# Single replacements in a nanobody against a recombinase domain

The target is a resolvase/invertase-type recombinase catalytic domain-containing protein from Actinomycetes.

Target sequence: MPSSEKEPAYGYLRLIDVPDDEVEVLEKQLREYAHAHNLRLLDIHHDRGRGLSVGQVVAMLQRGGIQHLVVPSLEHVSSHPIVRMVFCEAVYLDAGAEVHEVLGEQDQSEHSD

Starting nanobody (VHH), numbered sequentially: AVQLQASGGGFVQPGGSLRLSCAASGFTSSIDAMGWFRQAPGKEREFVSAINRRTGRAYYADSVKGRFTISRDNSKNTVYLQMNSLRAEDTATYYCAAIKIVYGNLQNPEEYWGQGTQVTVSS

The predicted pose of the binder on its target:
Amino acid sequence: MPSSEKEPAYGYLRLIDVPDDEVEVLEKQLREYAHAHNLRLLDIHHDRGRGLSVGQVVAMLQRGGIQHLVVPSLEHVSSHPIVRMVFCEAVYLDAGAEVHEVLGEQDQSEHSD
Amino acid sequence: AVQLQASGGGFVQPGGSLRLSCAASGFTSSIDAMGWFRQAPGKEREFVSAINRRTGRAYYADSVKGRFTISRDNSKNTVYLQMNSLRAEDTATYYCAAIKIVYGNLQNPEEYWGQGTQVTVSS
Repeated sequence: MPSSEKEPAYGYLRLIDVPDDEVEVLEKQLREYAHAHNLRLLDIHHDRGRGLSVGQVVAMLQRGGIQHLVVPSLEHVSSHPIVRMVFCEAVYLDAGAEVHEVLGEQDQSEHSD
Repeated sequence: AVQLQASGGGFVQPGGSLRLSCAASGFTSSIDAMGWFRQAPGKEREFVSAINRRTGRAYYADSVKGRFTISRDNSKNTVYLQMNSLRAEDTATYYCAAIKIVYGNLQNPEEYWGQGTQVTVSS
């Protein structure tokens, strides 16, 4: 088994009214996280408010056989606590994938759920 | 549309218990999750608890974890919030909510809200 090979991952960003320089910062953070966690970040999907749904995120992961989805935080994905929970459960149950929170990594004590 | 009917509020002493119910009617098969929010006078509405319709997994705000339990009865399209070890700070109007995510679209979830039910914890 080639243990040195990185597992593939996709990134996901919601970019409603986000300046281009802030997008670059977020993308850099996702790439740095992926590198540090031995993930090969194949693409970063940009959701600009009329784009992908959670179903489309799930389908993208399924088509690629991708089991890692990297986001800045769940709060970035949705401000609604129930929607965040439904999103994570759909990614896990329907795509067999794990959501990684880049910005919440050092401060995970608040995520006891 | 979905209509939500919340009930079960009342007056209770500190340390007491209450059980809230929220019954959904209408096109309930499309609901992705149901839950509870509360609002005390002069404060913002805050999340209390939710349950995922498909998985049955329950989620709780830190302030109520270990004291409150959410459950569901899918045959009655009803969720329950069992509130134990009640404290004065639990005094609030409790609102039932249902969330429908259309085609999994996170940008435009449909939110449905019931009338509030008052919970008052006082000695």

All structures and effects on binding here are computed estimates, and none has been tested experimentally.

## 1. T55W

The T55W mutant has predicted binding on par with the starting design, which remains the running best. In the binder's CDR2, Thr55 hydrogen-bonds to target Glu89 and rests against it and Leu93. Tryptophan gives up the bond but reaches target Tyr92 as well, so the extra surface may offset the lost polar contact.

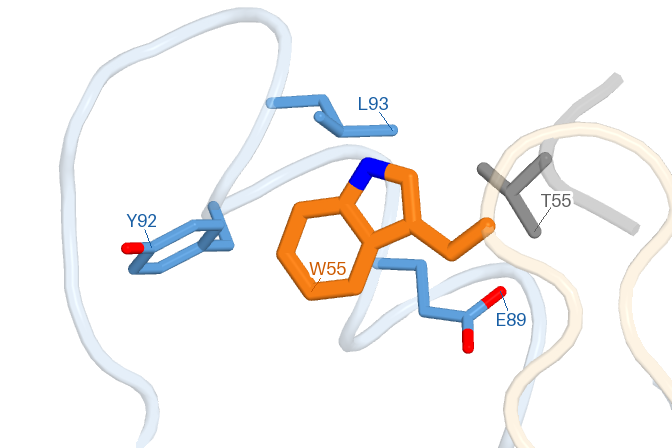
T55W beside target Glu89, Tyr92 and Leu93, with the old side chain gray, the new one orange and target residues blue. Only one of the repeated predictions is pictured each time, with dashes for its possible hydrogen bonds; the discussion ignores those that don't recur across predictions.

## 2. N105I

The predicted effect of N105I on binding is neutral, so it is not kept. Asn105 in CDR3 has no steady partner, whereas isoleucine lies against target loop residues Gly51 and Ser53. Neighboring contacts come and go: binder Gly104 gains a backbone hydrogen bond with target Gly55, while binder Leu106 loses target Val83. The changes plausibly cancel out.

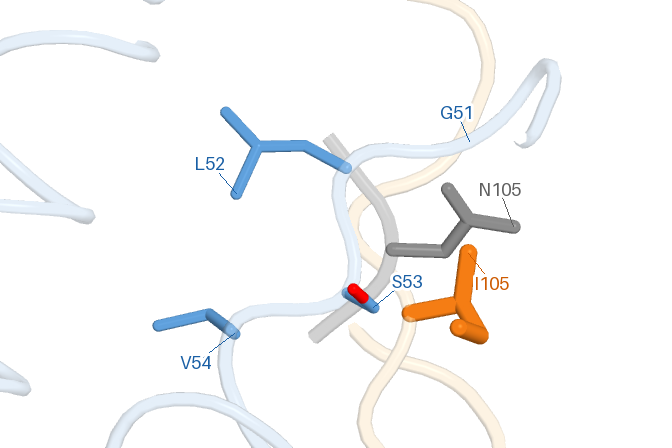
N105I beside target Gly51, Leu52, Ser53 and Val54.

## 3. A33L

If A33L is made, binding is expected to be poorer, and alanine stays. Ala33 in CDR1 only grazes Ile82 and Val86 on a target helix. The mutant cannot be placed reliably on the target, so its contacts are unknown. One possibility is that leucine is too bulky for the space beside that helix.

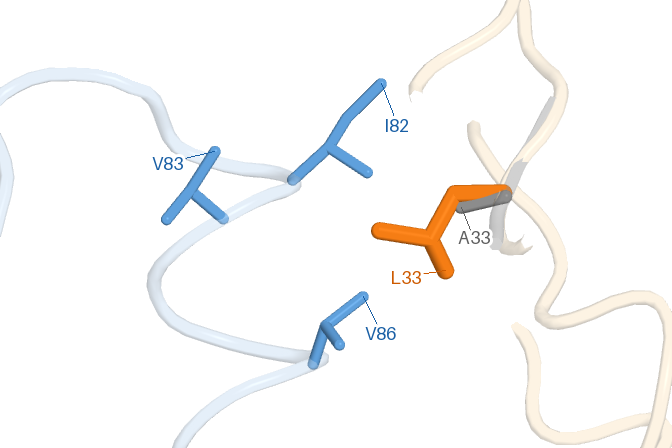
A33L laid onto the earlier design's pose, with target Ile82, Val83 and Val86.

## 4. R57Y

With R57Y, affinity is predicted to increase, and this mutant becomes the running best. Both side chains at this CDR2 position lean on target Glu89, and arginine forms no salt bridge with it despite the opposite charge.

The contact changes lie in CDR3, where binder Asn105, Leu106 and Pro109 pick up target Gly51, Val77 and His80, respectively. Meanwhile, binder Leu106 loses target Val83, and binder Gly104 loses its backbone bond with target Val54. A neutral residue may let the binder settle better, but the local contacts do not explain the gain.

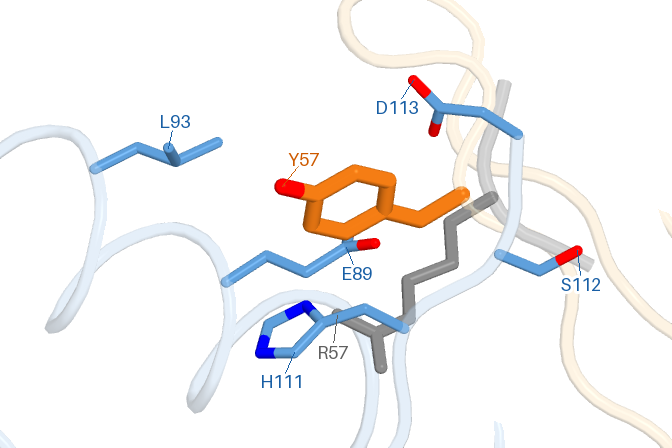
R57Y with target Glu89, Leu93, His111, Ser112 and Asp113.

## 5. V102S

The V102S mutant brings no predicted gain or loss and is set aside. Val102 in CDR3 only brushes target Ser53 and Gly55, and serine has no lasting contact. The hydrophobic side chain apparently contributes little.

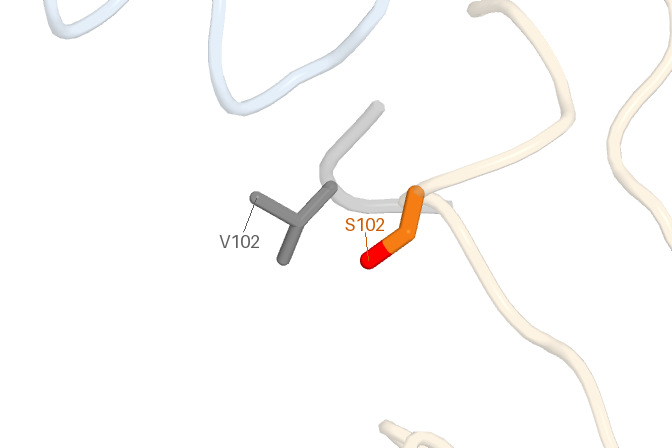
V102S with the old binder laid onto the new pose and no target residue near enough to draw.

## 6. L106K

Mutant L106K is modeled as a compromised binder, so leucine stays. Leu106 in CDR3 nestles among target Tyr12, Leu52, Val54, Val77 and Phe87, while its backbone hydrogen-bonds to target Leu52 and Ser78. Lysine makes only a backbone bond with target Gly51, and the pose shifts. The likely reason is that a charged side chain is costly to bury in this hydrophobic patch.

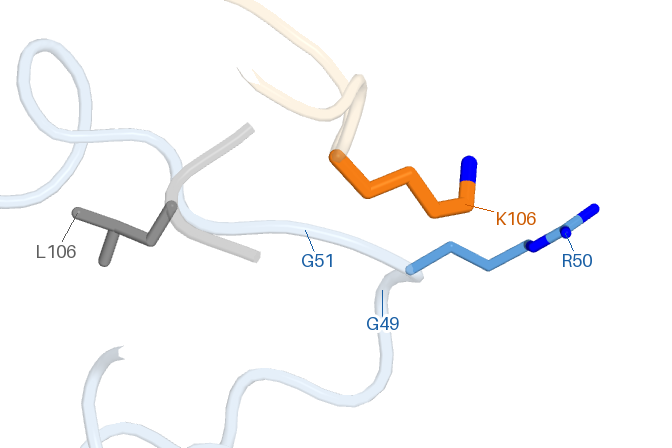
L106K with the old binder laid onto the new pose, beside target Gly49, Arg50 and Gly51.

## 7. N105H

For N105H, computed binding is level with that of the running best, which stands. Binder Asn105 now touches target Gly51 and hydrogen-bonds to the backbone of target Arg50. Histidine touches both and moves the bond to the Gly51 backbone, which looks like an even trade.

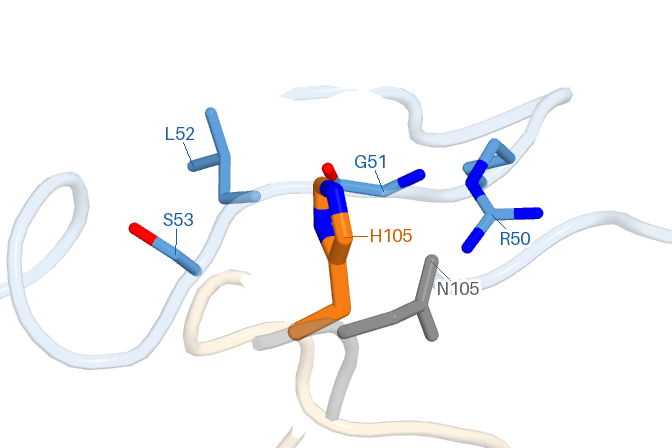
N105H beside target Arg50, Gly51, Leu52 and Ser53.

## 8. P109I

The effect of P109I on modeled binding is neutral, and it is not carried forward. Pro109 in CDR3 sits against target His80 and Val83, while isoleucine keeps only Val83. Elsewhere, hydrogen bonds are both gained and lost. The proline ring therefore seems dispensable, though a larger hydrophobic side chain offers no advantage.

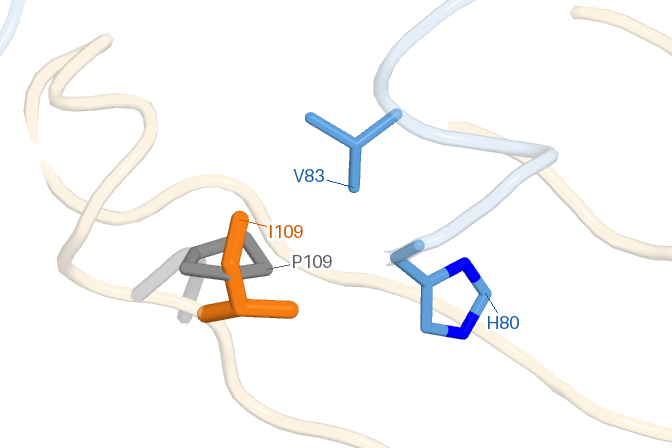
P109I with target His80 and Val83.

## 9. P109S

With P109S, affinity is expected to rise, and the running best becomes R57Y+P109S. Serine makes less contact than proline, leaving target His80 and only skimming Val83. However, binder Tyr103 now lies against target Val54 and forms a backbone hydrogen bond with it, and framework Phe37 reaches target His80. Binder Arg54 loses its salt bridge to target Asp94, and binder Leu106 lets go of target Val77 and Ser78.

Since isoleucine does not help, removing proline is not enough. A small polar residue may allow CDR3 to settle into a better arrangement.

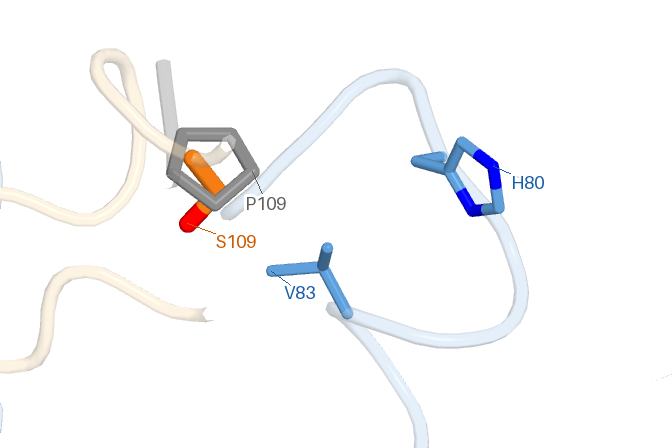
P109S with target His80 and Val83.

## 10. Y57N

Mutant Y57N is predicted to be equivalent to the running best, so binder Tyr57 stays. Asparagine keeps the contact with target Glu89 and adds a hydrogen bond to it. Binder Arg54 regains its salt bridge, while binder Phe47 and Tyr103 lose target Met85 and Val86, respectively. The earlier gain at position 57 may owe more to removing arginine than to adding an aromatic ring.

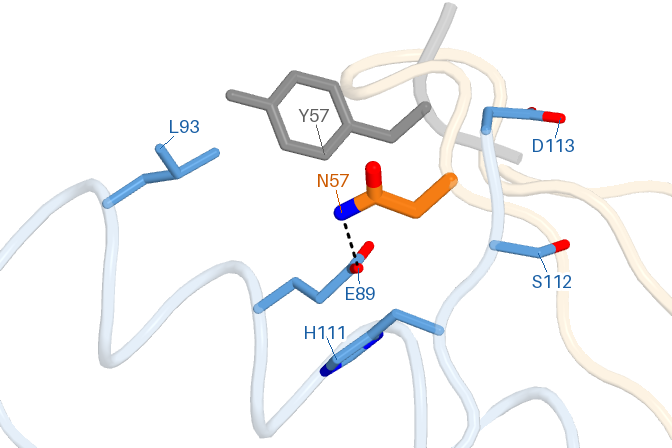
Y57N with target Glu89, Leu93, His111, Ser112 and Asp113.

## 11. E111T

The modeled binding of E111T matches that of the running best, and glutamate is retained. Glu111 in CDR3 both rests on target His80 and hydrogen-bonds to it. Threonine keeps just a hydrogen bond, suggesting that neither the length nor the charge of glutamate is needed.

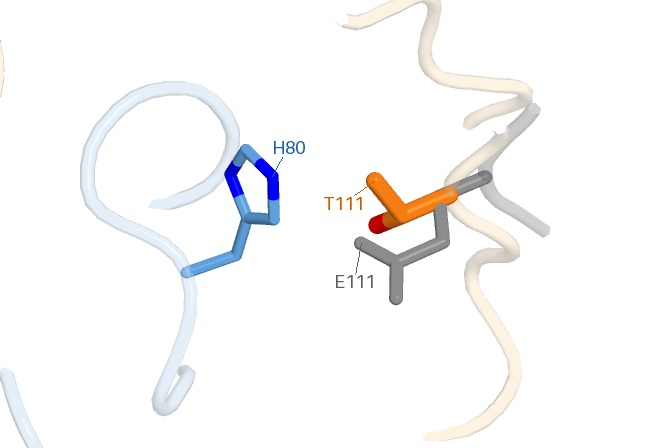
E111T beside target His80.

## 12. Y59Q

The predicted effect of Y59Q is strongly detrimental, and it is rejected. Tyr59 in CDR2 spans Met85 and Glu89 on the target helix and hydrogen-bonds to the latter. Glutamine retains only Met85, and the pose shifts. Framework Phe47 comes off target Met85, and binder Tyr103 loses its hold on target Val54. The size of the penalty may reflect this wider disturbance.

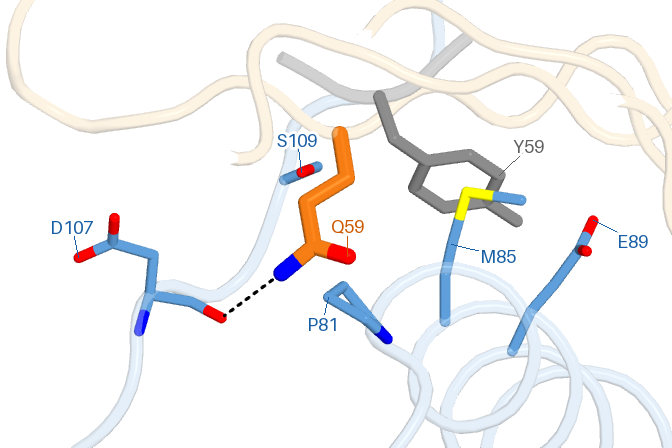
Y59Q with target Pro81, Met85, Glu89, Asp107 and Ser109.

## 13. V102D

If V102D is made, binding is expected to be better, so the running best becomes R57Y+P109S+V102D. Neither valine nor aspartate makes steady contact with the target, and the only contact change is a lost hydrogen bond from binder Gln107 to the backbone of target Leu52. The contacts do not explain the gain. Serine is neutral here, albeit in an earlier background, so the negative charge may matter through longer-range electrostatics or loop shape.

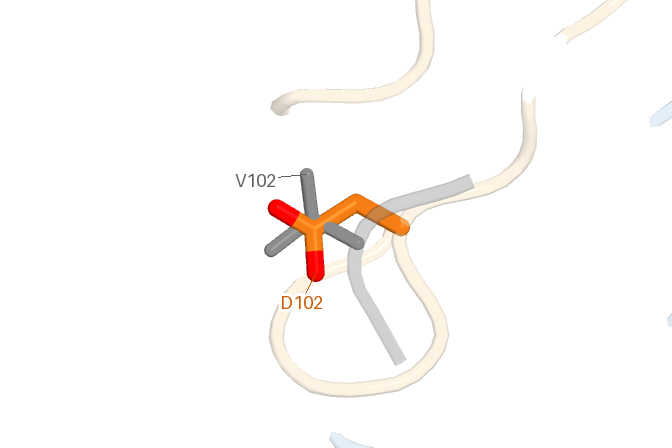
V102D, with no target residue near enough to draw.

## 14. Y59N

With Y59N, predicted affinity stays put, and binder Tyr59 is retained. Like glutamine, asparagine touches target Met85 and loses the hydrogen bond to target Glu89, but this time the pose holds. Binder Phe47 loses target Ile82 and Met85, while binder Ala50 and Ile101 gain target Met85 and Val83, respectively.

Losing the ring and its hydrogen bond therefore cannot alone explain Y59Q. Preserving the pose may matter more, although the two backgrounds also differ by V102D.

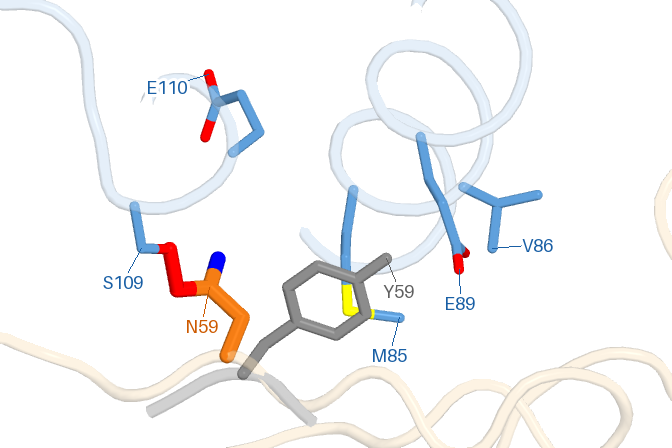
Y59N with target Met85, Val86, Glu89, Ser109 and Glu110.

## 15. L106N

If L106N is made, binding is predicted to be far poorer, and leucine again stays. Binder Leu106 now contacts target Leu52, Val54, Val83 and Phe87. Asparagine keeps the contact and backbone bond with Leu52 and adds a hydrogen bond to the backbone of target Val77, but loses the rest of the patch. It is close to leucine in size, so together with the lysine result this points to hydrophobic burial as the job of this position.

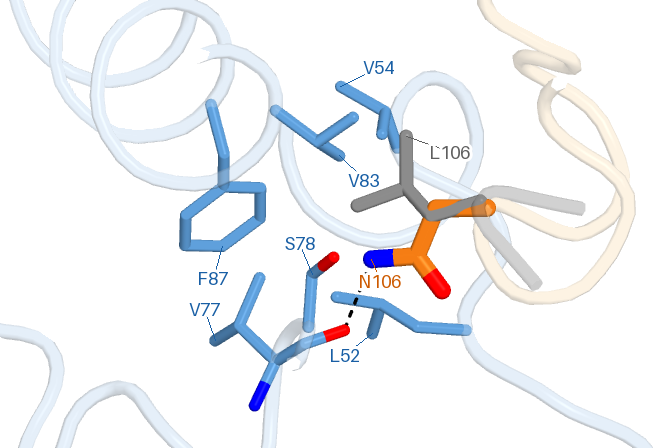
L106N among target Leu52, Val54, Val77, Ser78, Val83 and Phe87.

## 16. Q107G

With Q107G, affinity is expected to hold steady, and the running best is unchanged. Gln107 in CDR3 lies against Arg14 on a target strand and hydrogen-bonds to the backbone of target Val77. Glycine does neither. Those contacts may barely repay the cost of ordering and desolvating a flexible polar side chain.

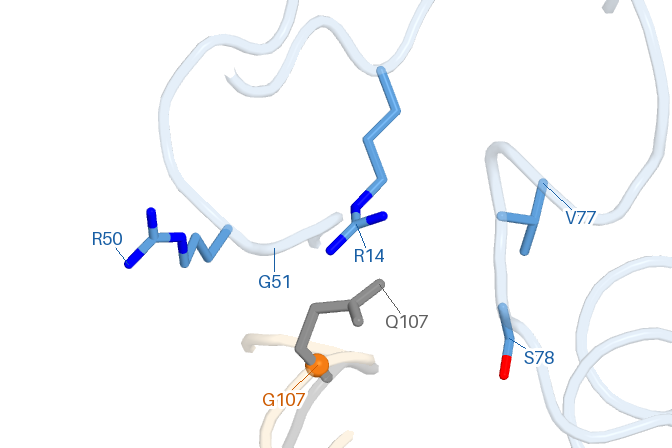
Q107G with target Arg14, Arg50, Gly51, Val77 and Ser78.

## 17. N52R

The N52R mutant is one to drop, as it is predicted to bind worse. Asn52 in CDR2 touches target Glu89 and hydrogen-bonds to it. Arginine forms a salt bridge there and also reaches target Val86, but binder Thr55 no longer rests against Glu89, and binder Phe47 loses target Ile82. The long side chain may crowd its neighbors at a cost the salt bridge cannot cover.

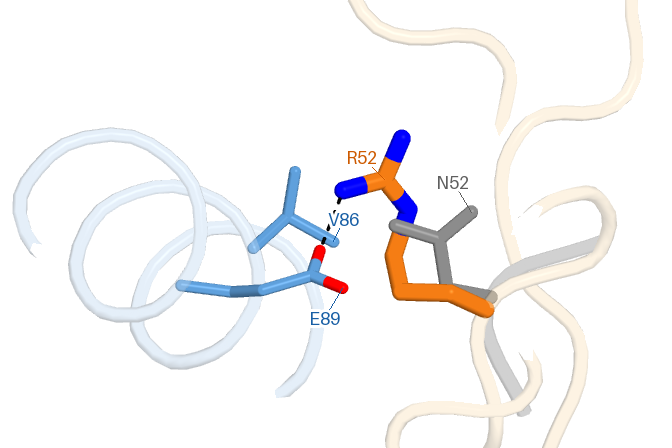
N52R beside target Val86 and Glu89.

## 18. G104A

Mutant G104A behaves like the running best in the predictions and is not adopted. Both residues at this CDR3 position make only glancing contact with target Leu52 and Ser53. There seems to be room for a methyl group but little for it to do.

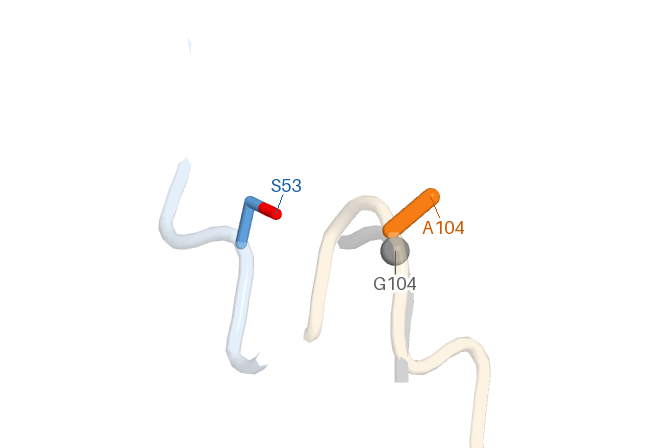
G104A beside target Ser53.

## 19. E111S

For E111S, predicted binding is on par with the running best, so binder Glu111 remains. Serine loses the hydrogen bond to target His80 and hardly reaches it. Taken with the threonine result, this suggests that the bond adds little.

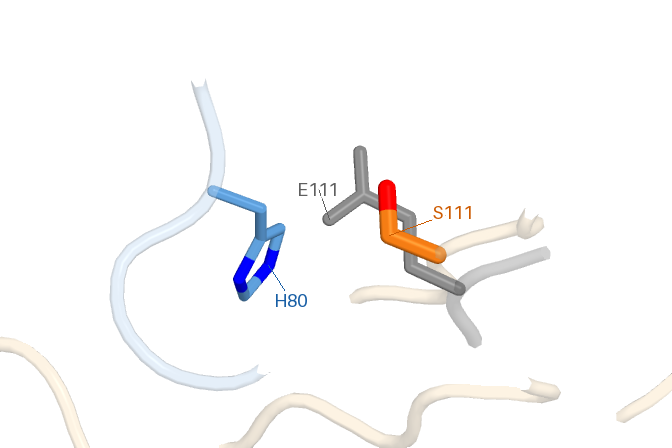
E111S beside target His80.

## The overall best and what the target wants

The best design is R57Y+P109S+V102D. It is predicted to bind far better than the start, and its interface is modeled with confidence.

Final sequence: AVQLQASGGGFVQPGGSLRLSCAASGFTSSIDAMGWFRQAPGKEREFVSAINRRTGYAYYADSVKGRFTISRDNSKNTVYLQMNSLRAEDTATYYCAAIKIDYGNLQNSEEYWGQGTQVTVSS

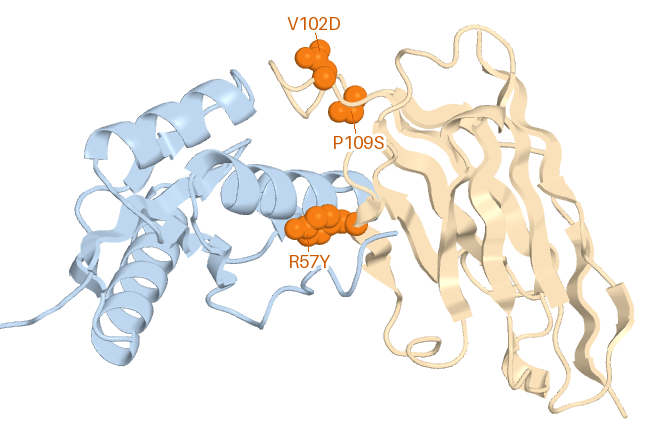
The whole final complex, with the target pale blue, the binder pale orange and side chains that differ from the start as orange spheres.

The predictions favor a binder that covers the target's hydrophobic helix face and the loop beside it. The clearest preference is for hydrophobic leucine at binder position 106, against target Leu52, Val54, Val83 and Phe87. Binder Phe37, Phe47, Ala50, Ile99 and Ile101 together cover target Pro81, Ile82, Met85 and Val86, though no replacement probes them. Binder Tyr103 and Leu106 fasten CDR3 to the target loop through backbone hydrogen bonds.

Around target Glu89, the predictions favor neutral side chains: compact asparagine at binder position 52, and tyrosine or asparagine at 57 and 59. In CDR3 they favor small, polar Ser109 and acidic Asp102, although both make little or no direct contact. Binder positions 55, 104, 105, 107 and 111 tolerate the replacements tried.

In the binder, the predictions argue against charged or polar residues at 106, leucine in place of the small Ala33, glutamine at 59, and arginine at 52 or 57, however attractive a positive charge looks beside target Glu89.